# Substitutions in a minibinder against Msp_0403

The target is Msp_0403, a protein from the archaeon Methanosphaera.

Target sequence: MQCGLLTEKEGNLLLKIARDNIRCYLENKDYQIPEDIPSIFREKLGVFVTLNINNNLRGCIGYPEPYKPLIDAVLDVSIAAAVNDPRFMPLTLDEFQNITIEISVLTKPTKVIVKDYNEYLDKLEVGVDGLIIESDYNRGLLLPQVPIEQNWDIEEFLENLCYKAGLASDAWMSATTDIFKFQAQIFQE

Starting minibinder, 65 residues: DEKEFEKKFFKELKKEYEKAKKENKGKDRYRFSFKVKGKEFIARVDNGPIEIWEKDSSSFILSIK

Modelled complex:
Amino acid sequence: MQCGLLTEKEGNLLLKIARDNIRCYLENKDYQIPEDIPSIFREKLGVFVTLNINNNLRGCIGYPEPYKPLIDAVLDVSIAAAVNDPRFMPLTLDEFQNITIEISVLTKPTKVIVKDYNEYLDKLEVGVDGLIIESDYNRGLLLPQVPIEQNWDIEEFLENLCYKAGLASDAWMSATTDIFKFQAQIFQE
Amino acid sequence: DEKEFEKKFFKELKKEYEKAKKENKGKDRYRFSFKVKGKEFIARVDNGPIEIWEKDSSSFILSIK
């Protein structure tokens, strides 16, 4: 696995921040983040917050691209995962007692430069790299764990990335298509 | 300000998602759009997960997995 952006202690702090933020929100209280947070929390990074109850998805929302500082993103998406995931009713305080929280912190995407599309097969690694494809007005993103969960090889990963973006399955072969890669560091309660 | 935008954003998202889900019953993949304070967002539903981006910008993406 790629060397992480955050230490285990820093990841545990993010988990605690997310949990306390959700609790305060559900109780209609203001939340104040701890003083002296790690400097990495001020970096713009993509992040997902996932809530599970009894190993079942209860809500999951993220900013996949480095839109705002990690700390601010976690505050946003922890609340959103709890109460704004349209697939679920807003989380209740009773349910809150049974959640587990997972946070995925994403590295900054880097453009994959190739002379020929066959180079992607050697430059990208299933289970390590998350991918973003961009062509004109179409964008798609798949997290690093997705091809592992789906049992895809790299070509299937790329084809499904295209599909995710609303592109033809072979769009990744086009010189006019940009592909970016990133990694994810996962913290779980 | 920002919090009011977010509240309206998720309110419109939920409303249009429910409408689109009914209109696309039986389909695993579909798109819908919605507007919040003059900005247009496009959402793509893909067998459960939802990805959202601003129509005229590539800098904002929200993902619901």
């Amino acid at each position: 696995m790629q060397c992480g952006l955050l230490t285990e202690k820093e990841g545990n702090l993010l988990l605690k921040i997310a949990r306390d933020n959700i609790r305060c929100y559900l109780e209609n209280k203001d939340y104040q983040i701890p003083e002296d947070i790690p400097s990495i929390f001020r970096e713009k990074l993509g992040v997902f917050v996932t809530l599970n109850i009894n190993n079942n998805l209860r809500g999951c929302i993220g900013y996949p691209e480095p839109y705002k500082p990690l700390i601010d993103a976690v505050l946003d998406v922890s609340i959103a995962a709890a109460v704004n995931d349209p697939r679920f009713m807003p989380l209740t305080l009773d349910e809150f007692q049974n959640i587990t929280i997972e946070i995925s912190v994403l590295t900054k995407p880097t453009k994959v430069i190739v002379k020929d599309y066959n180079e992607y097969l050697d430059k990208l690694e299933v289970g390590v790299d998350g991918l973003i494809i961009e062509s004109d007005y179409n964008r798609g993103l798949l997290l690093p764990q997705v091809p592992i969960e789906q049992n895809w090889d790299i070509e299937e990963f790329l084809e499904n990335l295209c599909y995710k973006a609303g592109l033809a399955s072979d769009a990744w072969m086009s010189a006019t298509t940009d592909i970016f890669k990133f990694q994810a560091q996962i913290f779980q309660e | 300000d920002e919090k009011e935008f977010e509240k309206k954003f998720f309110k419109e998202l939920k409303k249009e998602y429910e409408k689109a889900k009914k209109e696309n019953k039986g389909k695993d993949r579909y798109r819908f759009s919605f507007k919040v304070k003059g900005k247009e967002f496009i959402a793509r539903v893909d067998n459960g997960p939802i990805e959202i981006w601003e129509k005229d910008s590539s800098s904002f993406i929200l993902s619901i997995k």

The site centres on a target strand, Cys60 to Tyr63, whose backbone pairs with the binder's C-terminal segment beside target Phe48. The binder's first helix rests on target Ala80, Asn84, Pro86 and Arg87, while its other strands and a loop reach target Arg139, Tyr163 and Lys164. Every structure and binding outcome here comes from computation rather than experiment.

Each variant is built on, and compared with, the best design so far, the incumbent.

## Lysine 8 to glutamate, glutamate 51 to aspartate

The binder with these substitutions is predicted to be a stronger hit than the start, and becomes the incumbent. Helix position 8 has no steady target contact either way. On the third strand, Asp51 keeps the salt bridge to target Lys164 with a shorter side chain. The contacts do not explain the gain.

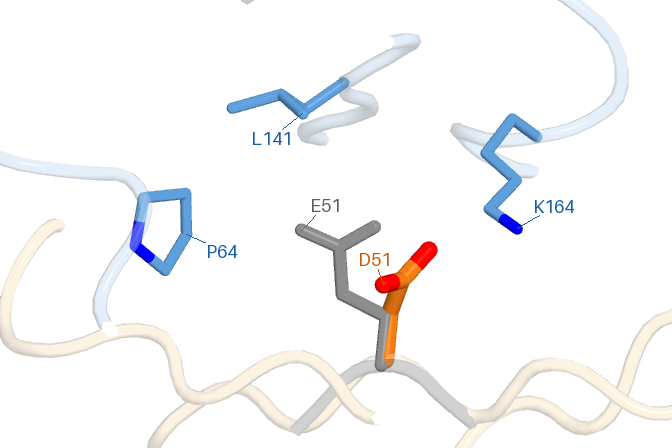
Glutamate 51 to aspartate, with the old side chain gray, the new one orange, and target Pro64, Leu141 and Lys164 blue. These views use one predicted model apiece and draw its polar contacts as dashes; the discussion ignores those that don't recur across predictions.

## Glutamates 2 and 6 to aspartate, isoleucine 61 to valine, serine 63 to asparagine

Versus the incumbent, this variant is modelled to bind about equally well, and is set aside. Shortening residue 2 loses its salt bridge to target Lys68. On the fourth strand, Asn63 behaves like serine, lying against target Phe48 and Pro64.

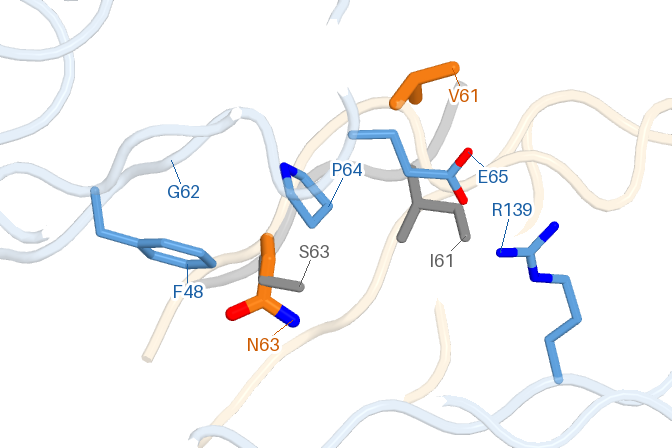
Serine 63 to asparagine and isoleucine 61 to valine, with target Phe48, Gly62 and Pro64.

## Lysine 65 to glycine

With lysine 65 to glycine, interaction is predicted to be favored, and the substitution is carried forward. The terminal residue keeps its backbone hydrogen bonds to target Cys60 and Arg87, but sheds a positive charge near target Lys164. Relief of that repulsion may outweigh the lost packing against target Phe48 and Cys60.

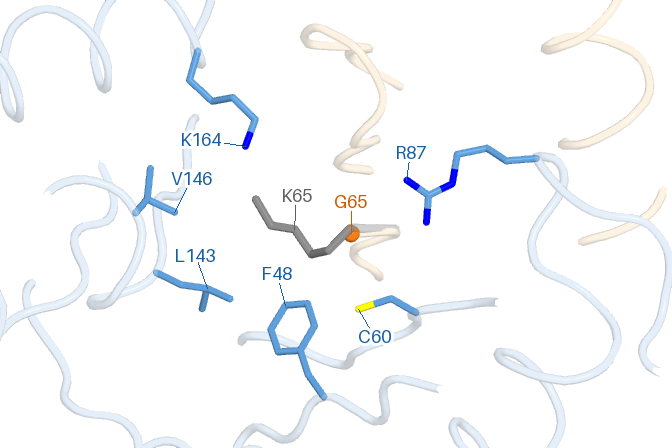
Lysine 65 to glycine, with target Phe48, Cys60, Arg87 and Lys164.

## Glutamate 18 to leucine

When glutamate 18 becomes leucine, predicted binding stays about the same, so the incumbent stands. This helix glutamate only grazes target Pro86, and leucine finds no lasting partner.

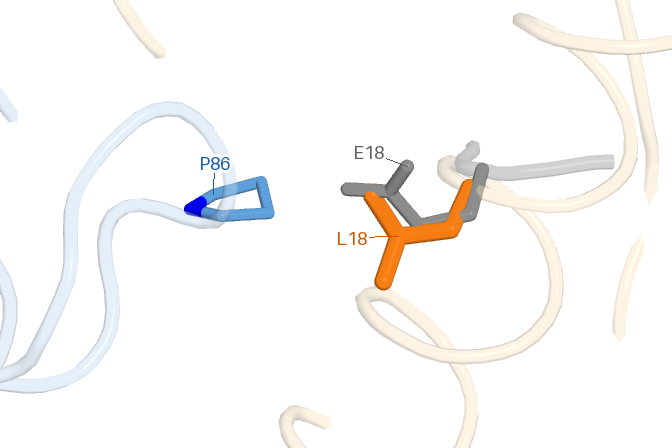
Glutamate 18 to leucine, with target Pro86.

## Lysine 7 to glutamate, lysine 21 to leucine, serine 59 to aspartate, serine 63 to glycine

These substitutions are expected to improve binding, and all four are kept. The new residues at 7, 21 and 59 make no steady target contact. Gly63 gives up packing against target Phe48 and Pro64 but retains its backbone hydrogen bond to target Gly62. Glycine may ease strand pairing, or the more negative overall charge may help; the effects are not separated.

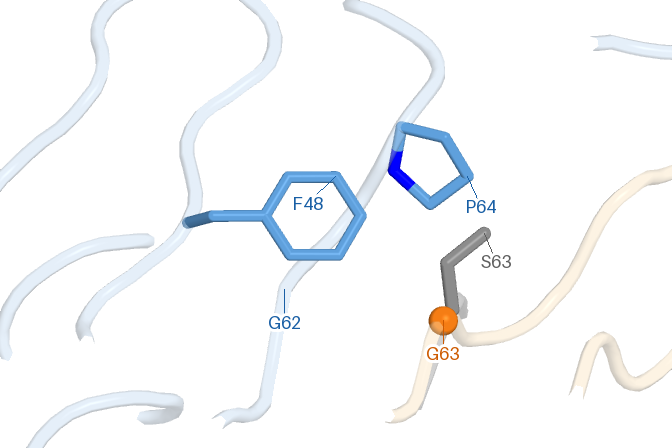
Serine 63 to glycine, with target Phe48, Gly62 and Pro64.

## Glutamate 6 to histidine, isoleucine 64 to tyrosine

This pair is predicted to strongly disfavor complex formation, and is dropped. His6 replaces a like-charge approach to target Asp76 with a hydrogen bond, which looks helpful. Tyr64 reaches target Asn84 and Asp85 but loses isoleucine's contact with target Arg87. The ring may fit poorly, though neither substitution is tested alone.

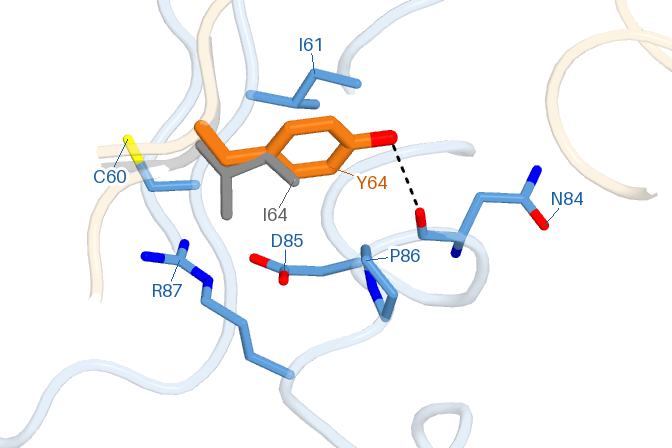
Isoleucine 64 to tyrosine, with target Ile61 and Asn84 through Arg87.

## Leucine 62 to tyrosine, glycine 63 to tryptophan

The binder with both aromatics is a weaker predicted hit than the incumbent, which stays. Tyr62 keeps leucine's partners, target Ile61 and Tyr63. Trp63 spreads across target Phe48, Cys60, Pro64 and Leu143, while binder Ile64 loses target Arg87. The added bulk may shift the strand.

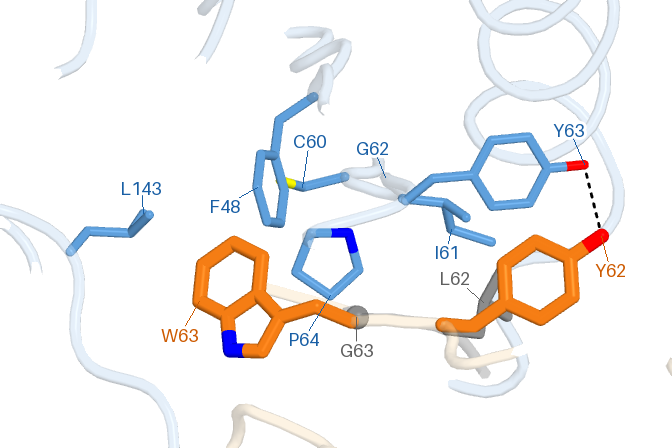
Glycine 63 to tryptophan and leucine 62 to tyrosine, with target Phe48, Ile61 and Tyr63.

## Glycine 63 to histidine

Versus the incumbent, glycine 63 to histidine is computed to bind worse, and is discarded. Histidine keeps the backbone bond to target Gly62 and adds contact with target Phe48. As a lone substitution, it suggests that a ring here costs more than its packing returns.

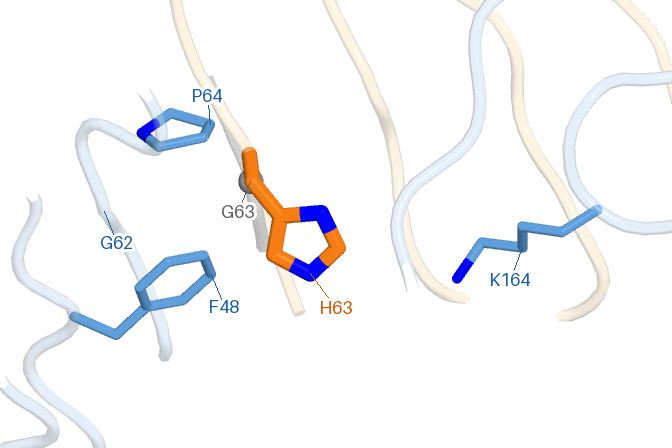
Glycine 63 to histidine, with target Phe48, Gly62 and Pro64.

## Arginine 44 to lysine, glycine 65 to alanine

Under this variant, predicted interaction is essentially unaffected, and the incumbent remains. On the second strand, Lys44 loses arginine's hydrogen bond to the backbone of target Lys164. Ala65 preserves the terminal hydrogen bonds and touches target Phe48 and Cys60. The changes may cancel, or both may matter little.

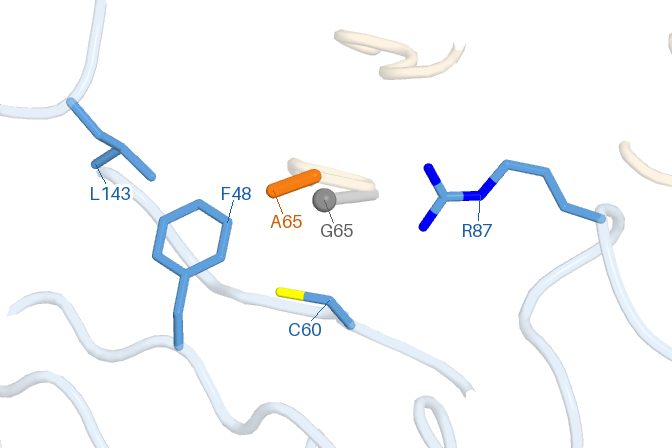
Glycine 65 to alanine, with target Phe48, Cys60 and Arg87.

## Lysine 14 to isoleucine, aspartate 51 to glutamate

When these are applied, modelled binding persists about unchanged, and neither is kept. Ile14 touches target Asn84 as well as Pro86, while binder Leu13 loses that proline. Glu51 still pairs with target Lys164, so either acid can supply the salt bridge.

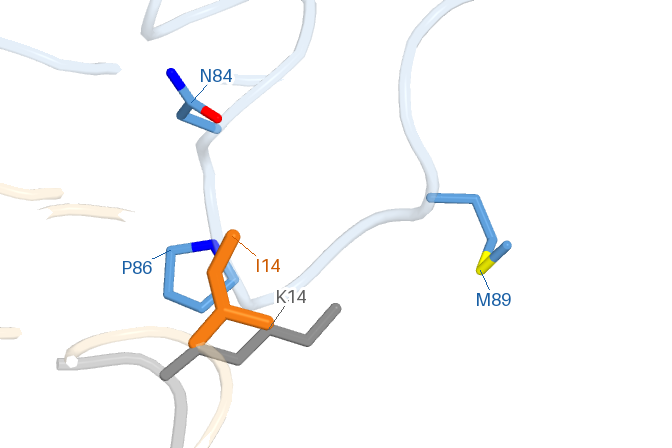
Lysine 14 to isoleucine, with target Asn84, Pro86 and Met89.

## Phenylalanine 10 to aspartate, arginine 29 to methionine

These substitutions are expected to weaken binding greatly, and are dropped. In the incumbent, Phe10 covers target Ala80 and Asn84, and Arg29 on the first strand lies against target Tyr163. The variant cannot be placed reliably, so its contacts are unknown. Replacing a hydrophobic ring with a charge is a plausible cause, but position 29 may contribute.

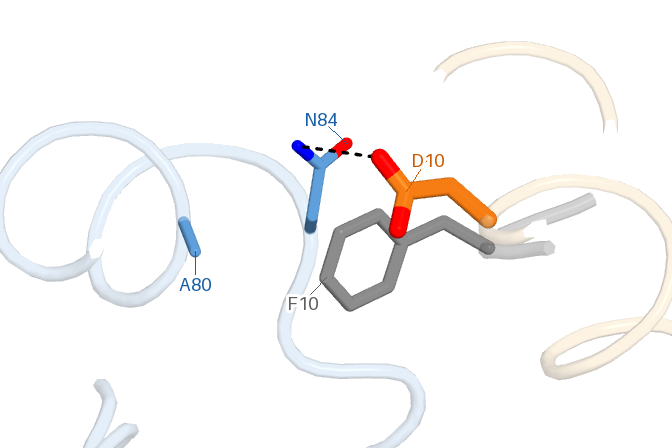
Phenylalanine 10 to aspartate, with target Ala80 and Asn84.

## Serine 58 to proline, leucine 62 and glycine 63 to phenylalanine, glycine 65 to isoleucine

This set is computed to strongly disfavor complex formation, and is rejected. Pro58 keeps a backbone hydrogen bond to target Arg139, but the terminal strand rearranges: Phe62 now faces target Phe48 and Pro64, and Phe63 takes over target Ile61. The backbone bonds to target Gly62 and Cys60 both disappear, which probably accounts for much of the loss.

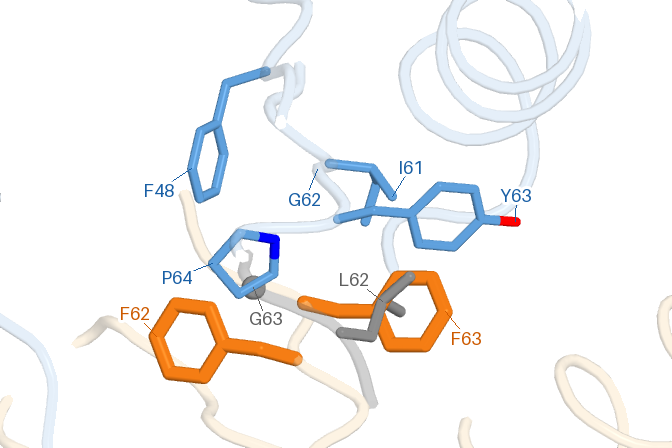
Glycine 63 and leucine 62 to phenylalanine, with target Phe48 and Ile61 through Pro64.

## Arginine 44 to isoleucine, aspartate 51 and isoleucine 64 to tryptophan, glycine 65 to phenylalanine

This binder is a far weaker predicted hit, so the incumbent holds. The rings find plenty of nonpolar surface, but positions 44 and 51 lose their polar bonds to target Lys164, and residue 65 no longer pairs with the backbone of target Cys60. Neither the packing nor a new salt bridge from binder Asp46 to that lysine appears to compensate.

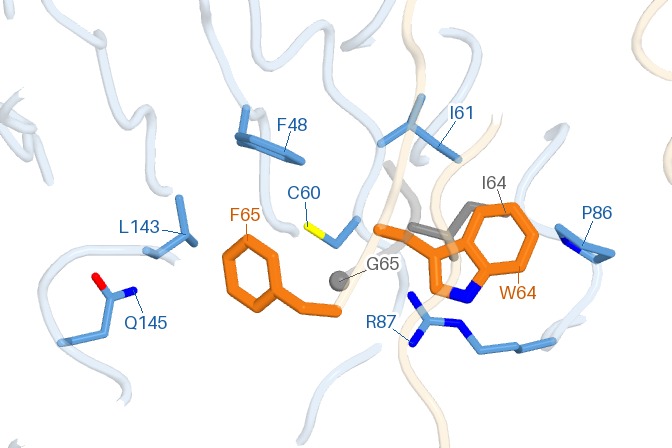
Isoleucine 64 to tryptophan and glycine 65 to phenylalanine, with target Phe48, Cys60 and Pro86.

## Tyrosine 17 to alanine

Versus the incumbent, tyrosine 17 to alanine is predicted to bind far worse, and is discarded. Tyrosine spans target Pro86 and Arg87; alanine reaches only the proline, which binder Leu13 also stops touching. The large side chain seems to seat the helix on this target loop.

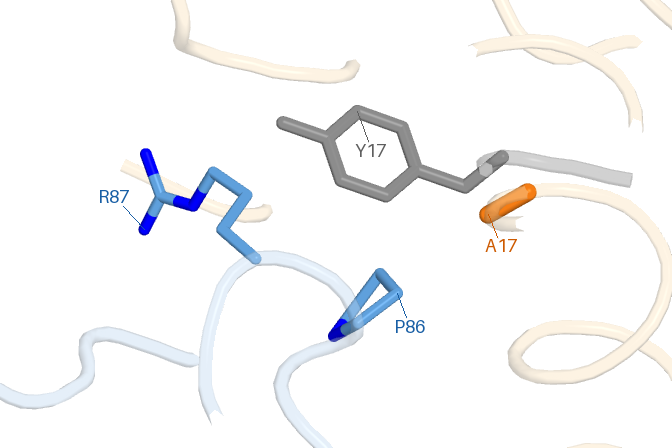
Tyrosine 17 to alanine, with target Pro86 and Arg87.

## Isoleucine 50 to glutamine

With isoleucine 50 to glutamine, modelled interaction is strongly disfavored, and isoleucine stays. This third-strand residue only brushes target Pro86 and Arg87, whereas glutamine lies against target Lys164. Binder Phe60 and Ile64 both lose contacts, suggesting that isoleucine supports the binder's shape or seating.

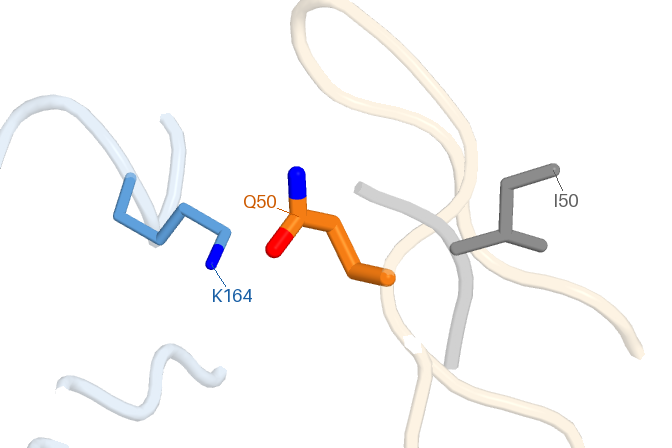
Isoleucine 50 to glutamine, with target Lys164 and the old binder superposed on the new pose.

## Leucine 62 to tyrosine, glycine 65 to aspartate

When this pair is applied, predicted binding weakens, and neither is retained. Tyr62 again contacts target Ile61 and Tyr63. Asp65 keeps the backbone bonds but puts a carboxylate against target Phe48, possibly at a desolvation cost. Both variants containing Tyr62 fare worse, however, so it could be responsible instead.

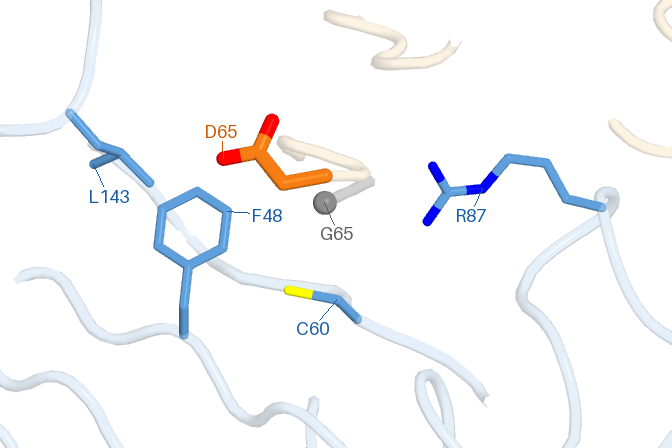
Glycine 65 to aspartate, with target Phe48, Cys60 and Arg87.

## Serine 58 to lysine, phenylalanine 60 to methionine

These loop substitutions are expected to leave binding much as it is, and are not adopted. Lys58 gains a salt bridge to target Glu134 but stops packing against target Arg139. Met60 holds target Pro64 and Leu141 while losing Glu65. Gains and losses may balance.

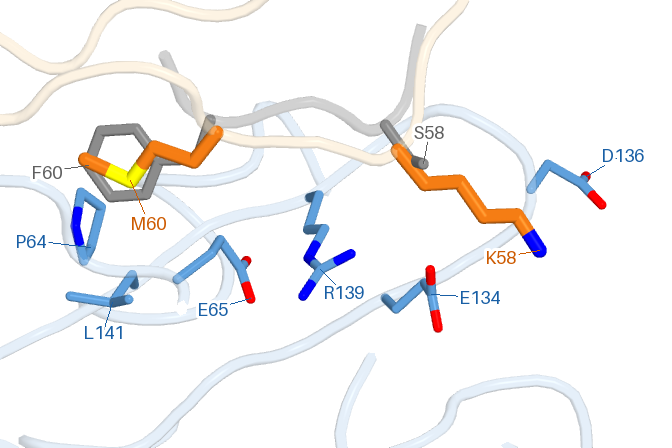
Phenylalanine 60 to methionine and serine 58 to lysine, with target Pro64, Glu134, Arg139 and Leu141.

## Leucine 13 to phenylalanine, arginine 29 to tyrosine, leucine 62 to methionine, isoleucine 64 to leucine

This combination is predicted to disfavor complex formation, and is dropped. Phe13 and Leu64 keep their predecessors' partners, but Tyr29 leaves target Tyr163 and Met62 leaves target Tyr63. Either lost aromatic contact could contribute.

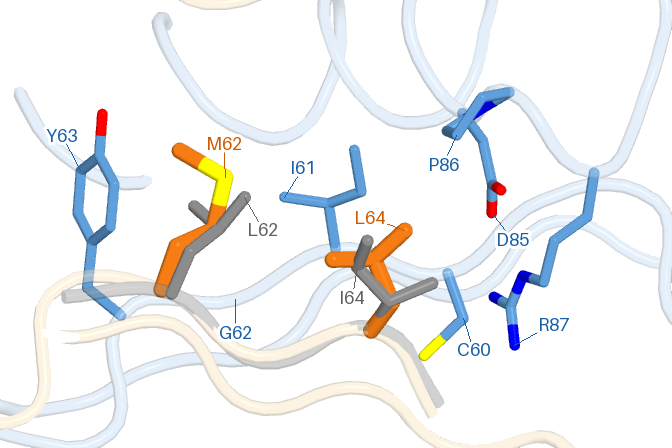
Isoleucine 64 to leucine and leucine 62 to methionine, with target Ile61, Tyr63 and Pro86.

## The final design

The best design, predicted to bind far better than the start, carries lysines 7 and 8 to glutamate, lysine 21 to leucine, glutamate 51 and serine 59 to aspartate, and serine 63 and lysine 65 to glycine. Its interface is modelled with confidence.

Final sequence: DEKEFEEEFFKELKKEYEKALKENKGKDRYRFSFKVKGKEFIARVDNGPIDIWEKDSSDFILGIG

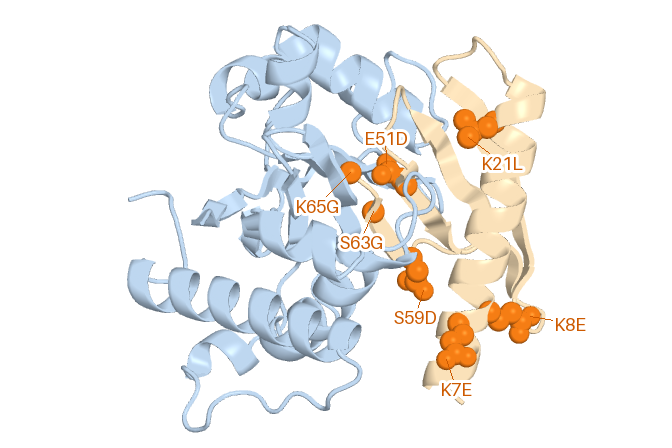
The final complex, target pale blue and binder pale orange, with side chains that differ from the start as orange spheres.

## What this target wants

The predictions favor a binder whose residues 63 and 65 pair with the backbone of target Gly62 and Cys60. Glycine suits both positions, and alanine appears tolerable at 65. Aliphatic Leu62 and Ile64 on the binder supply the packing around target Ile61.

On the binder's helix, they favor a large side chain such as Tyr17 over target Pro86 and Arg87, and probably hydrophobic Phe10 over target Ala80. Elsewhere, the better designs keep nonpolar Ile50, an acid at 51 facing target Lys164, and a hydrophobic residue at 60.

They argue against trimming binder Tyr17, making position 50 polar, placing lysine at 65, or loading positions 62 to 65 with rings. Extra contact along that segment is no guarantee of better predicted binding, especially when it costs backbone pairing.